# Sequence changes in a nanobody against ComE operon protein 1

The target is ComE operon protein 1 from Acidithiobacillus.

Target sequence: MRRGKTARQGLWLGLVSLCMMAAGAWAQAAGTGCPVAVDINHADAARLRCLPGIGEKRSAAIIAFREAHGPFPGPASLAAVLGPKMAQTLRARVVVTPVSR

Starting nanobody, numbered sequentially along the chain: QVQLQESGGGLVAAGGSLRLSCAASGNIDDDYIVGWYRQAPGKERELVASIFPFNATIYADSVKGRFTISRDNAKNTVYLAMASLKPEDTAVYYCAAVNILRLRGSARRASGYAYWGQGTQVTVSS

Computed backbone of the complex, before any changes:
Amino acid sequence: MRRGKTARQGLWLGLVSLCMMAAGAWAQAAGTGCPVAVDINHADAARLRCLPGIGEKRSAAIIAFREAHGPFPGPASLAAVLGPKMAQTLRARVVVTPVSR
Amino acid sequence: QVQLQESGGGLVAAGGSLRLSCAASGNIDDDYIVGWYRQAPGKERELVASIFPFNATIYADSVKGRFTISRDNAKNTVYLAMASLKPEDTAVYYCAAVNILRLRGSARRASGYAYWGQGTQVTVSS
Repeated sequence: MRRGKTARQGLWLGLVSLCMMAAGAWAQAAGTGCPVAVDINHADAARLRCLPGIGEKRSAAIIAFREAHGPFPGPASLAAVLGPKMAQTLRARVVVTPVSR
Repeated sequence: QVQLQESGGGLVAAGGSLRLSCAASGNIDDDYIVGWYRQAPGKERELVASIFPFNATIYADSVKGRFTISRDNAKNTVYLAMASLKPEDTAVYYCAAVNILRLRGSARRASGYAYWGQGTQVTVSS
């Protein structure tokens, strides 16, 4: 039996990271690797293609625009890239988080 | 394969206007980013404006509010309307294009564009 289990403190960093990854896994629990909501400021092309109607061309356009113009300030700003109709259709599936770098 | 032909350059007095055209021989509809760059003597080529698929646009800060980029897909042509011209706008203006699926890096960088026109001179007299 081990009273010297105090070495478990070194695993705290791993446990904290696992908790943060588990929170991320909650968003991806849709069973296809696609999150319920897609962050258009951070998603790569594969994640952007999880959005209905977003294929190779539209995902590339989203990435190219945010890199050239700057991060999207909100979901409605997708209209600048995809037009107002598609931006509105996707509104429930899109989130925006700030880009610090 | 895309060939680009600029036109509409010339000499204009300060405060005047010009419209540049970039006519393409290939498909540059919704698949391409088309940009206008300019190069003054002794300076590096710099972005002026770009138009993206579905008509998103970006502008250099120095031309915002004075220049407008637009696209006419029926004529396979991109335009740069330049107003309130200043002597600092004097340069050779180049049209450039890249397929959105082939873009590497940023559309603000000249190295990201695959096709270039020959350029058209714009001279703004004081």

All structures are modeled, and every effect on binding is a computed estimate that no experiment has checked.

(1) The variant F52V/L101H/R108M comes out far behind the starting design in the prediction. In that parent, binder F52 in CDR2 rests on target A64 and F65. In CDR3, L101 lies against target E56, while R108 covers target A68 and hydrogen-bonds to its backbone. The variant cannot be placed reliably on the target, and any of the three changes could be responsible.

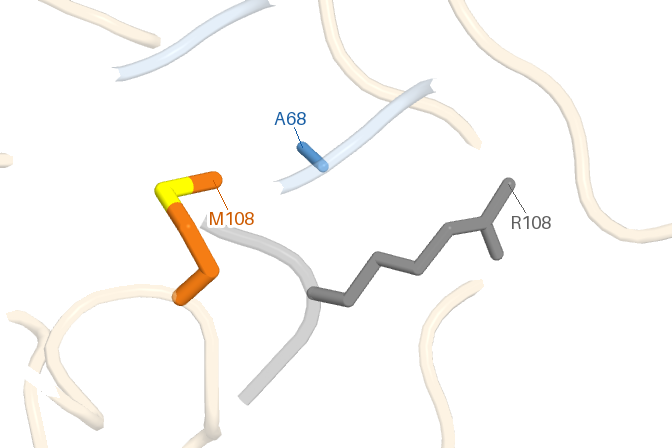
R108M beside target A68, overlaid on the parent's pose, with the old side chain gray, the new one orange and the target blue. Only one of the repeated predictions is pictured each time, with dashes for its possible hydrogen bonds; the text counts only contacts that most of the models share.

(2) I33F/F54K/A114D is predicted to impair binding severely. The parent's F54, in CDR2, lies against target K57, R58 and L82, whereas I33 only grazes target A64 and A114 makes no lasting contact. A lysine beside two basic target residues may be repelled, although the variant yields no dependable binding geometry to confirm this.

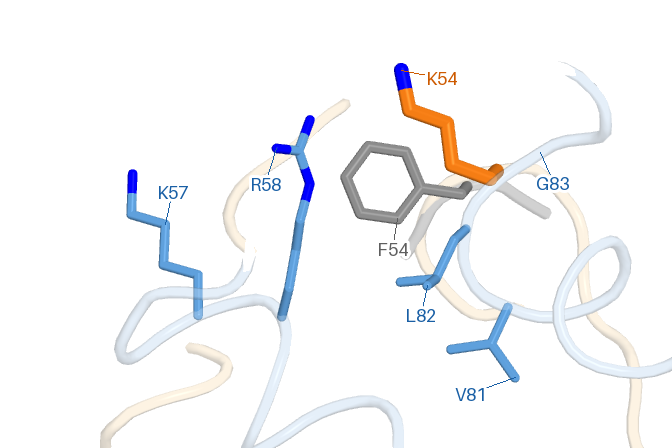
F54K with target K57, R58, V81 and L82.

(3) Predicted affinity falls sharply with P53M/F54M/R108W. The binder gives up the F54 ring, the arginine that bonds to the backbone of target A68, and a proline that merely brushes target V81 but may shape CDR2. The modeled complex is too uncertain to separate these effects.

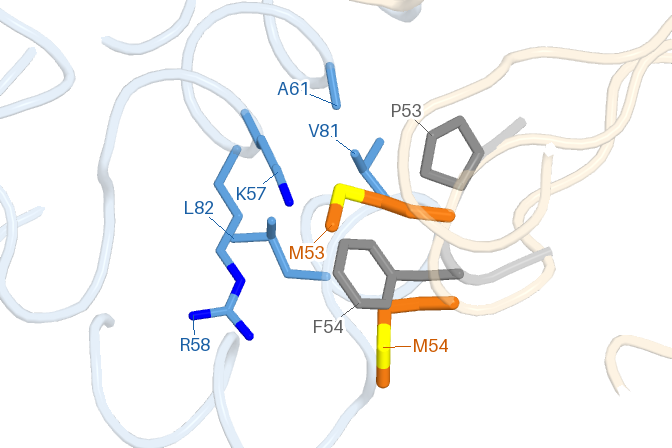
F54M and P53M with target K57, R58, A61, V81 and L82.

(4) F54R/I58L/R108I is computed to be strongly unfavorable, and its placement is unresolved. Arginine brings positive charge toward target K57 and R58, while isoleucine at binder position 108 cannot form a side-chain hydrogen bond. Leucine also alters the branching of I58, which in the parent fits against target F65 and H69. Each may contribute.

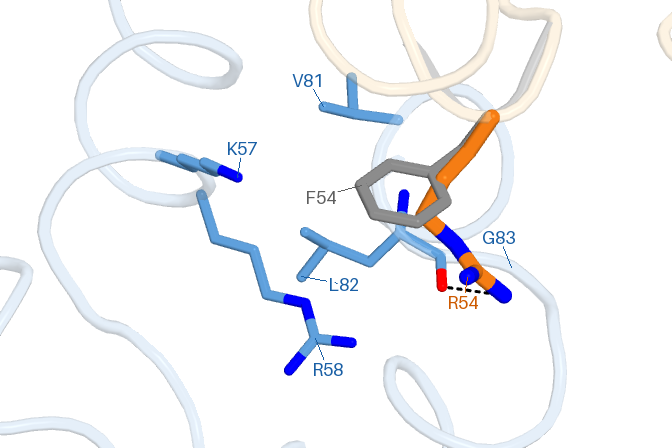
F54R near target K57, R58, V81 and L82.

(5) F54E/T57N/R108K comes out behind in the prediction. Binder E54 exchanges the ring's packing for a salt bridge with target R58, and K108 still touches target A68 but loses the backbone hydrogen bond. Binder position 57 stays peripheral, and A56 gains contact with target V81. The new interactions apparently do not repay those lost.

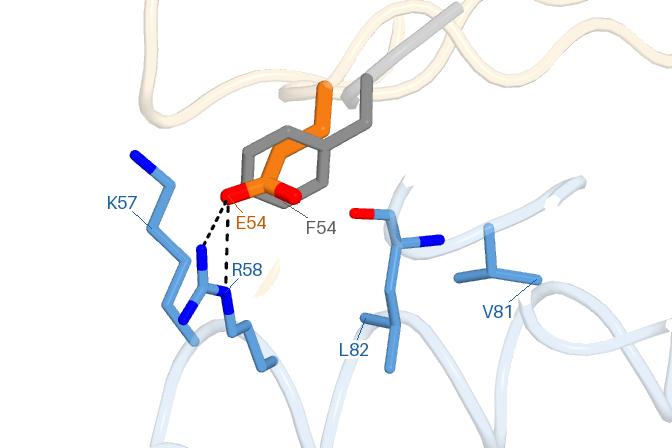
F54E with target K57, R58, V81 and L82.

(6) With F52Y/P53F/I100L, predicted affinity falls steeply, and no trustworthy complex emerges. The parent's F52 and I100 cover adjoining parts of a target helix, A64/F65 and A60/A61 respectively. This surface may tolerate little change in shape, but replacing the binder's proline with a bulky ring could equally be the cause.

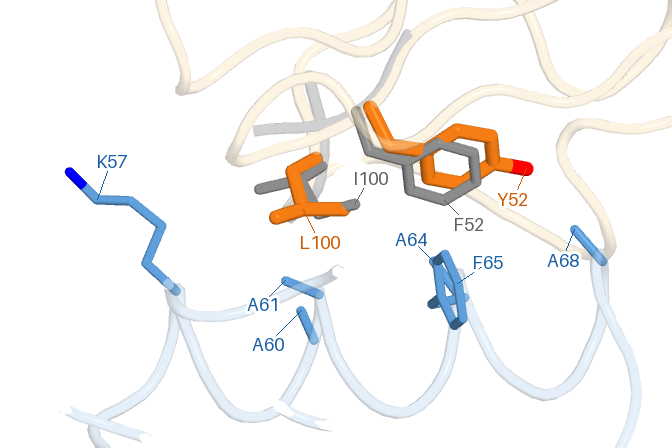
I100L and F52Y with target residues including A60, A61, A64 and F65.

(7) F54K/A56F is predicted to impair binding. Binder K54 leaves target K57 and R58 and only skims A80, V81 and L82. The larger F56 reaches target H69 as well as F65, and binder L101 picks up target K57. Extra contact elsewhere again seems unable to replace the F54 ring, though F56 may carry its own cost.

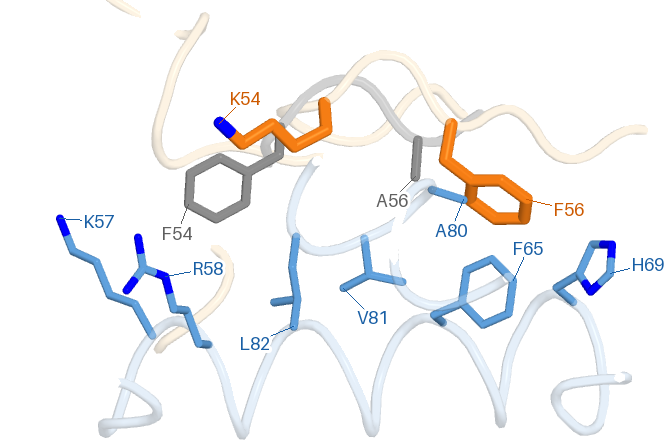
F54K and A56F with target K57, R58, F65, H69 and A80 to L82.

(8) D31S/S106N comes out ahead in the prediction and becomes the parent. In CDR3, S106 hardly reaches target E67 and A68, whereas the longer asparagine hydrogen-bonds to the E67 backbone. In CDR1, the salt bridge from D31 to target K57 gives way to a faint serine contact. The new hydrogen bond plausibly explains the gain, but neither change is tested alone.

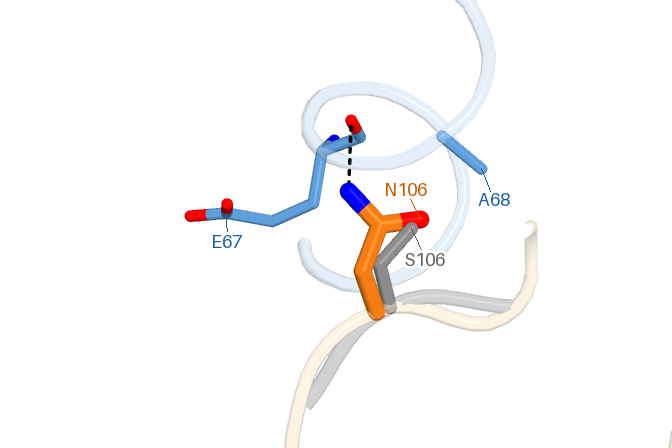
S106N beside target E67 and A68.

(9) F54E alone is computed to be unfavorable. In this parent the ring spans target K57, R58 and A61, and glutamate replaces that packing with a salt bridge to R58. Lysine and arginine have long hydrocarbon stems, and covering them with a flat ring appears to be worth more here than pairing with a charged tip.

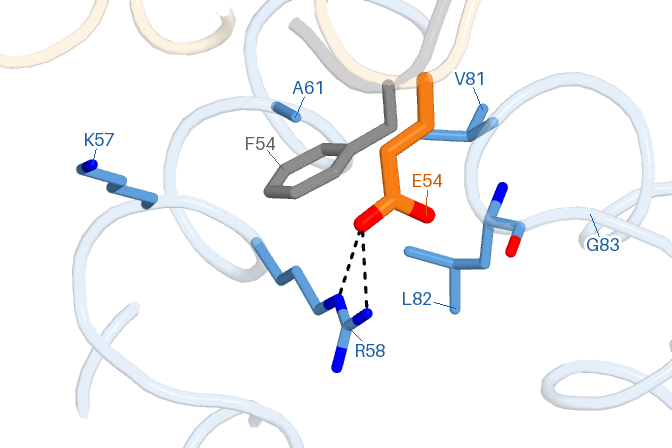
F54E among target K57, R58, A61, V81 and L82.

(10) Predicted affinity rises with G112A, which is carried forward. Neither glycine nor alanine at this CDR3 position holds a contact with the target, so the interface offers no explanation. Alanine restricts backbone motion and may help the loop keep its binding shape.

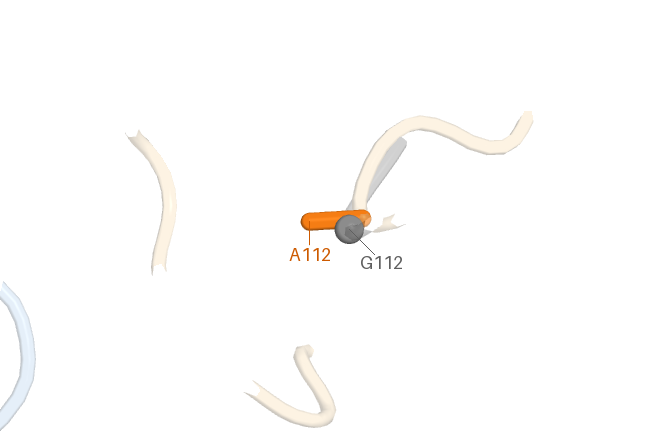
G112A, with no target residue near enough to draw.

(11) F54I/T57L/N106L falls far behind the parent in the prediction. Binder I54 keeps target R58 but trades K57 and A61 for V81 and L82. L106 leans on target E67 without the hydrogen bond, and L57 remains marginal. Binder A56 and L101 gain contacts with target V81 and K57 respectively, yet general hydrophobic contact seems a poor substitute for the ring and the amide.

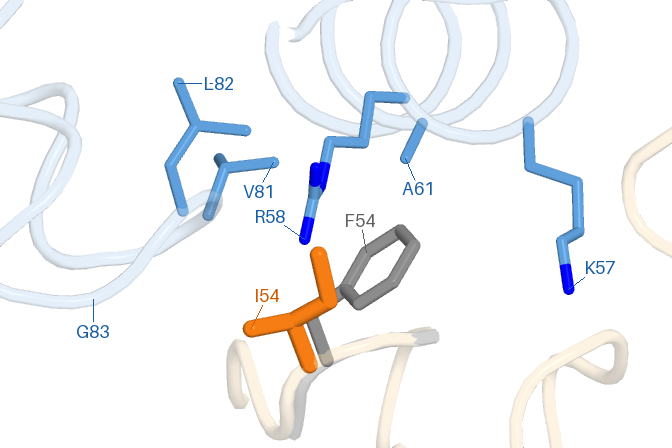
F54I with target K57, R58, A61, V81 and L82.

(12) A56V/I58F/L101G is predicted to impair binding greatly, leaving no well-defined complex. The parent's A56 and I58 both meet target F65, with I58 also reaching A68 and H69, so enlarging both could crowd that patch. Glycine meanwhile removes the binder side chain that lies against target E56.

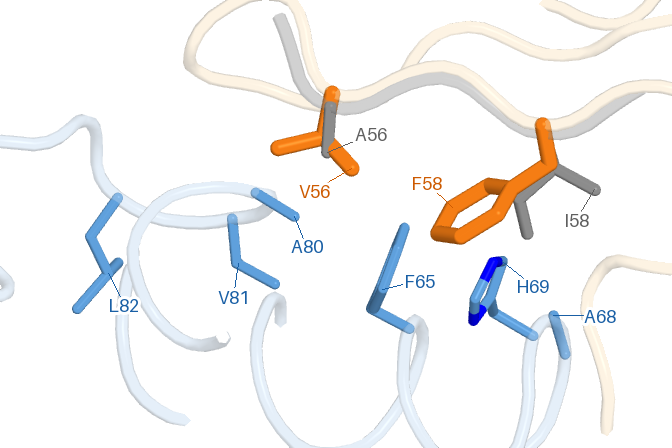
I58F and A56V overlaid on the parent's pose, near target F65, A68, H69 and V81.

(13) D30L/I58T is computed to be highly unfavorable. In the parent, D30 forms a salt bridge with target K57, and leucine keeps no stable contact in its place. The smaller, more polar T58 retains target F65 and H69 but loses A68, while binder A56 gains target V81. Either the lost charge pair or the reduced packing could dominate.

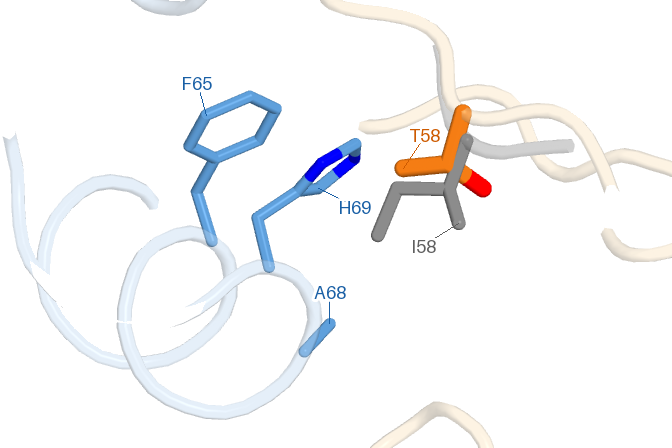
I58T beside target F65, A68 and H69.

(14) T57R/R109Y/A110P is predicted to improve binding, and all three changes pass into the parent. Binder R57, like the threonine before it, only grazes target F65, and positions 109 and 110 have no persistent target contact before or after. The contacts therefore do not account for the gain, although proline might stiffen CDR3.

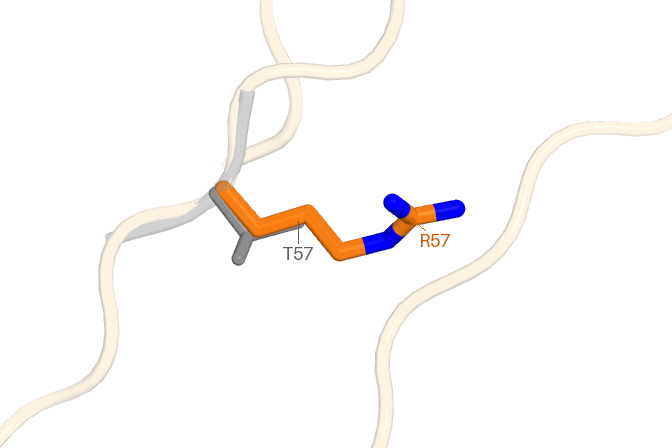
T57R, with no target residue within drawing distance.

(15) A large fall in predicted affinity follows D30N/I100S/L103W. Asparagine removes the charge that pairs with target K57, and serine removes the hydrophobic bulk covering target A60, A61 and A64. Tryptophan may be too large where binder L103 meets target A64. These explanations remain tentative because the variant has no reliable position on the target.

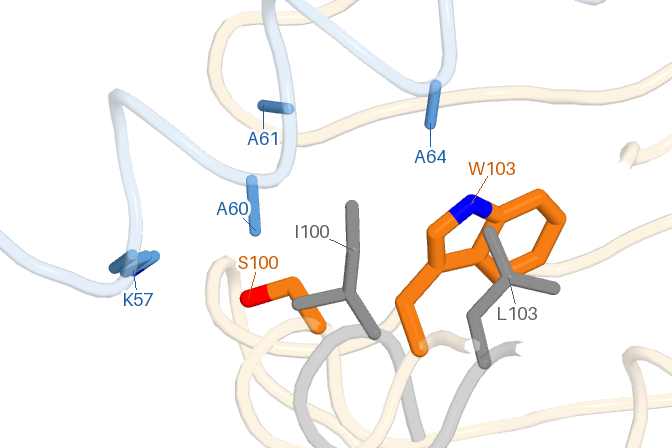
I100S and L103W with target K57, A60, A61 and A64.

(16) F52I/I58N/L101A comes out far behind in the prediction, with no credible binding arrangement. The binder loses a ring over target A64 and F65, turns polar opposite target F65, A68 and H69, and shortens its reach toward target E56. Weaker hydrophobic packing along the helix is a likely cause, though no single change can be blamed.

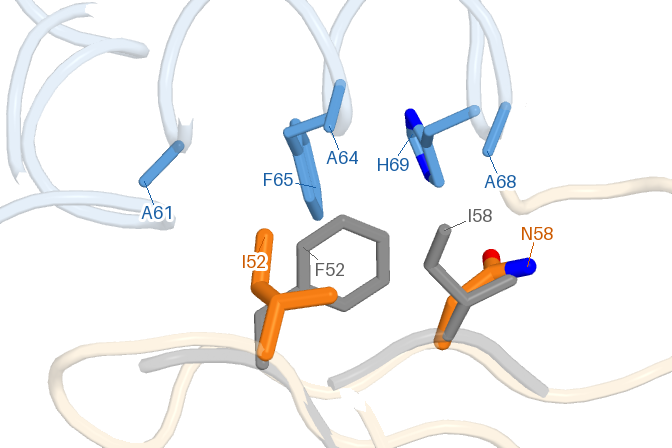
F52I and I58N overlaid on the parent's pose, with target A61, A64, F65, A68 and H69.

(17) R108D is computed to be unfavorable. Aspartate still touches target A68 but loses the hydrogen bond to its backbone, and binder S31 no longer rests against target K57. Together with the same bond's loss in the K108 variant, this suggests that arginine's reach and hydrogen-bond donors suit the site.

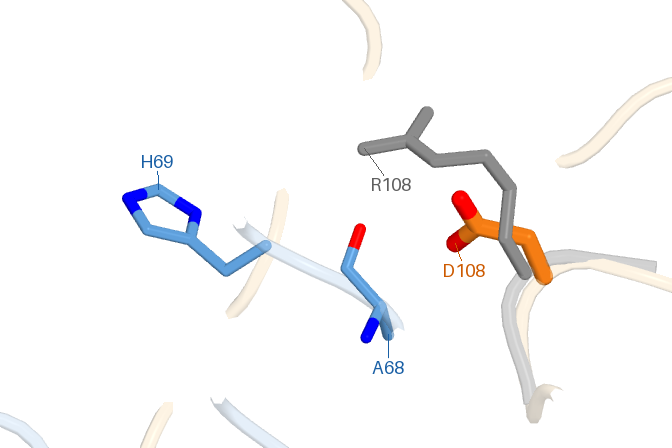
R108D beside target A68 and H69.

The best design is variant 14, which carries D31S/T57R/S106N/R109Y/A110P/G112A. It comes out far ahead of the starting design in the prediction, and its interface is modeled with moderate confidence.

Final sequence: QVQLQESGGGLVAAGGSLRLSCAASGNIDDSYIVGWYRQAPGKERELVASIFPFNARIYADSVKGRFTISRDNAKNTVYLAMASLKPEDTAVYYCAAVNILRLRGNARYPSAYAYWGQGTQVTVSS

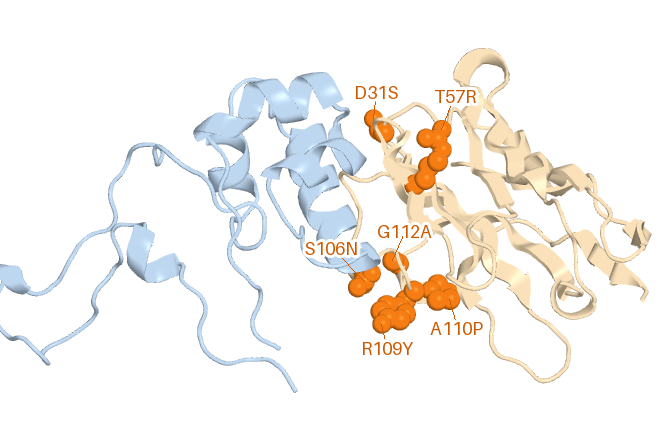
The final complex, with the target pale blue, the binder pale orange and side chains that differ from the start as orange spheres.

The predictions favor a binder that covers the target's alanine-rich helical face, from E56 to H69, with closely fitting hydrophobic side chains. In CDR2, aromatic F54 lies over target K57, R58 and A61, while aromatic F52, small A56 and branched I58 surround target F65. In CDR3, aliphatic I100, L101 and L103 cover target E56, A60, A61 and A64. The case for F54 is the most direct, since the others are changed only in combination.

Around this core, the predictions favor specific polar partners: acidic D30 and the small, hydrogen-bonding S31 for target K57, and N106 and R108 for the backbone of target E67 and A68. Away from the contacts they favor alanine over glycine at binder position 112, and R57, Y109 and P110 as a set. They argue against replacing F54 with a charged or nonaromatic residue, even one that gains a salt bridge, against removing the polar anchors, and against reshaping several core side chains at once.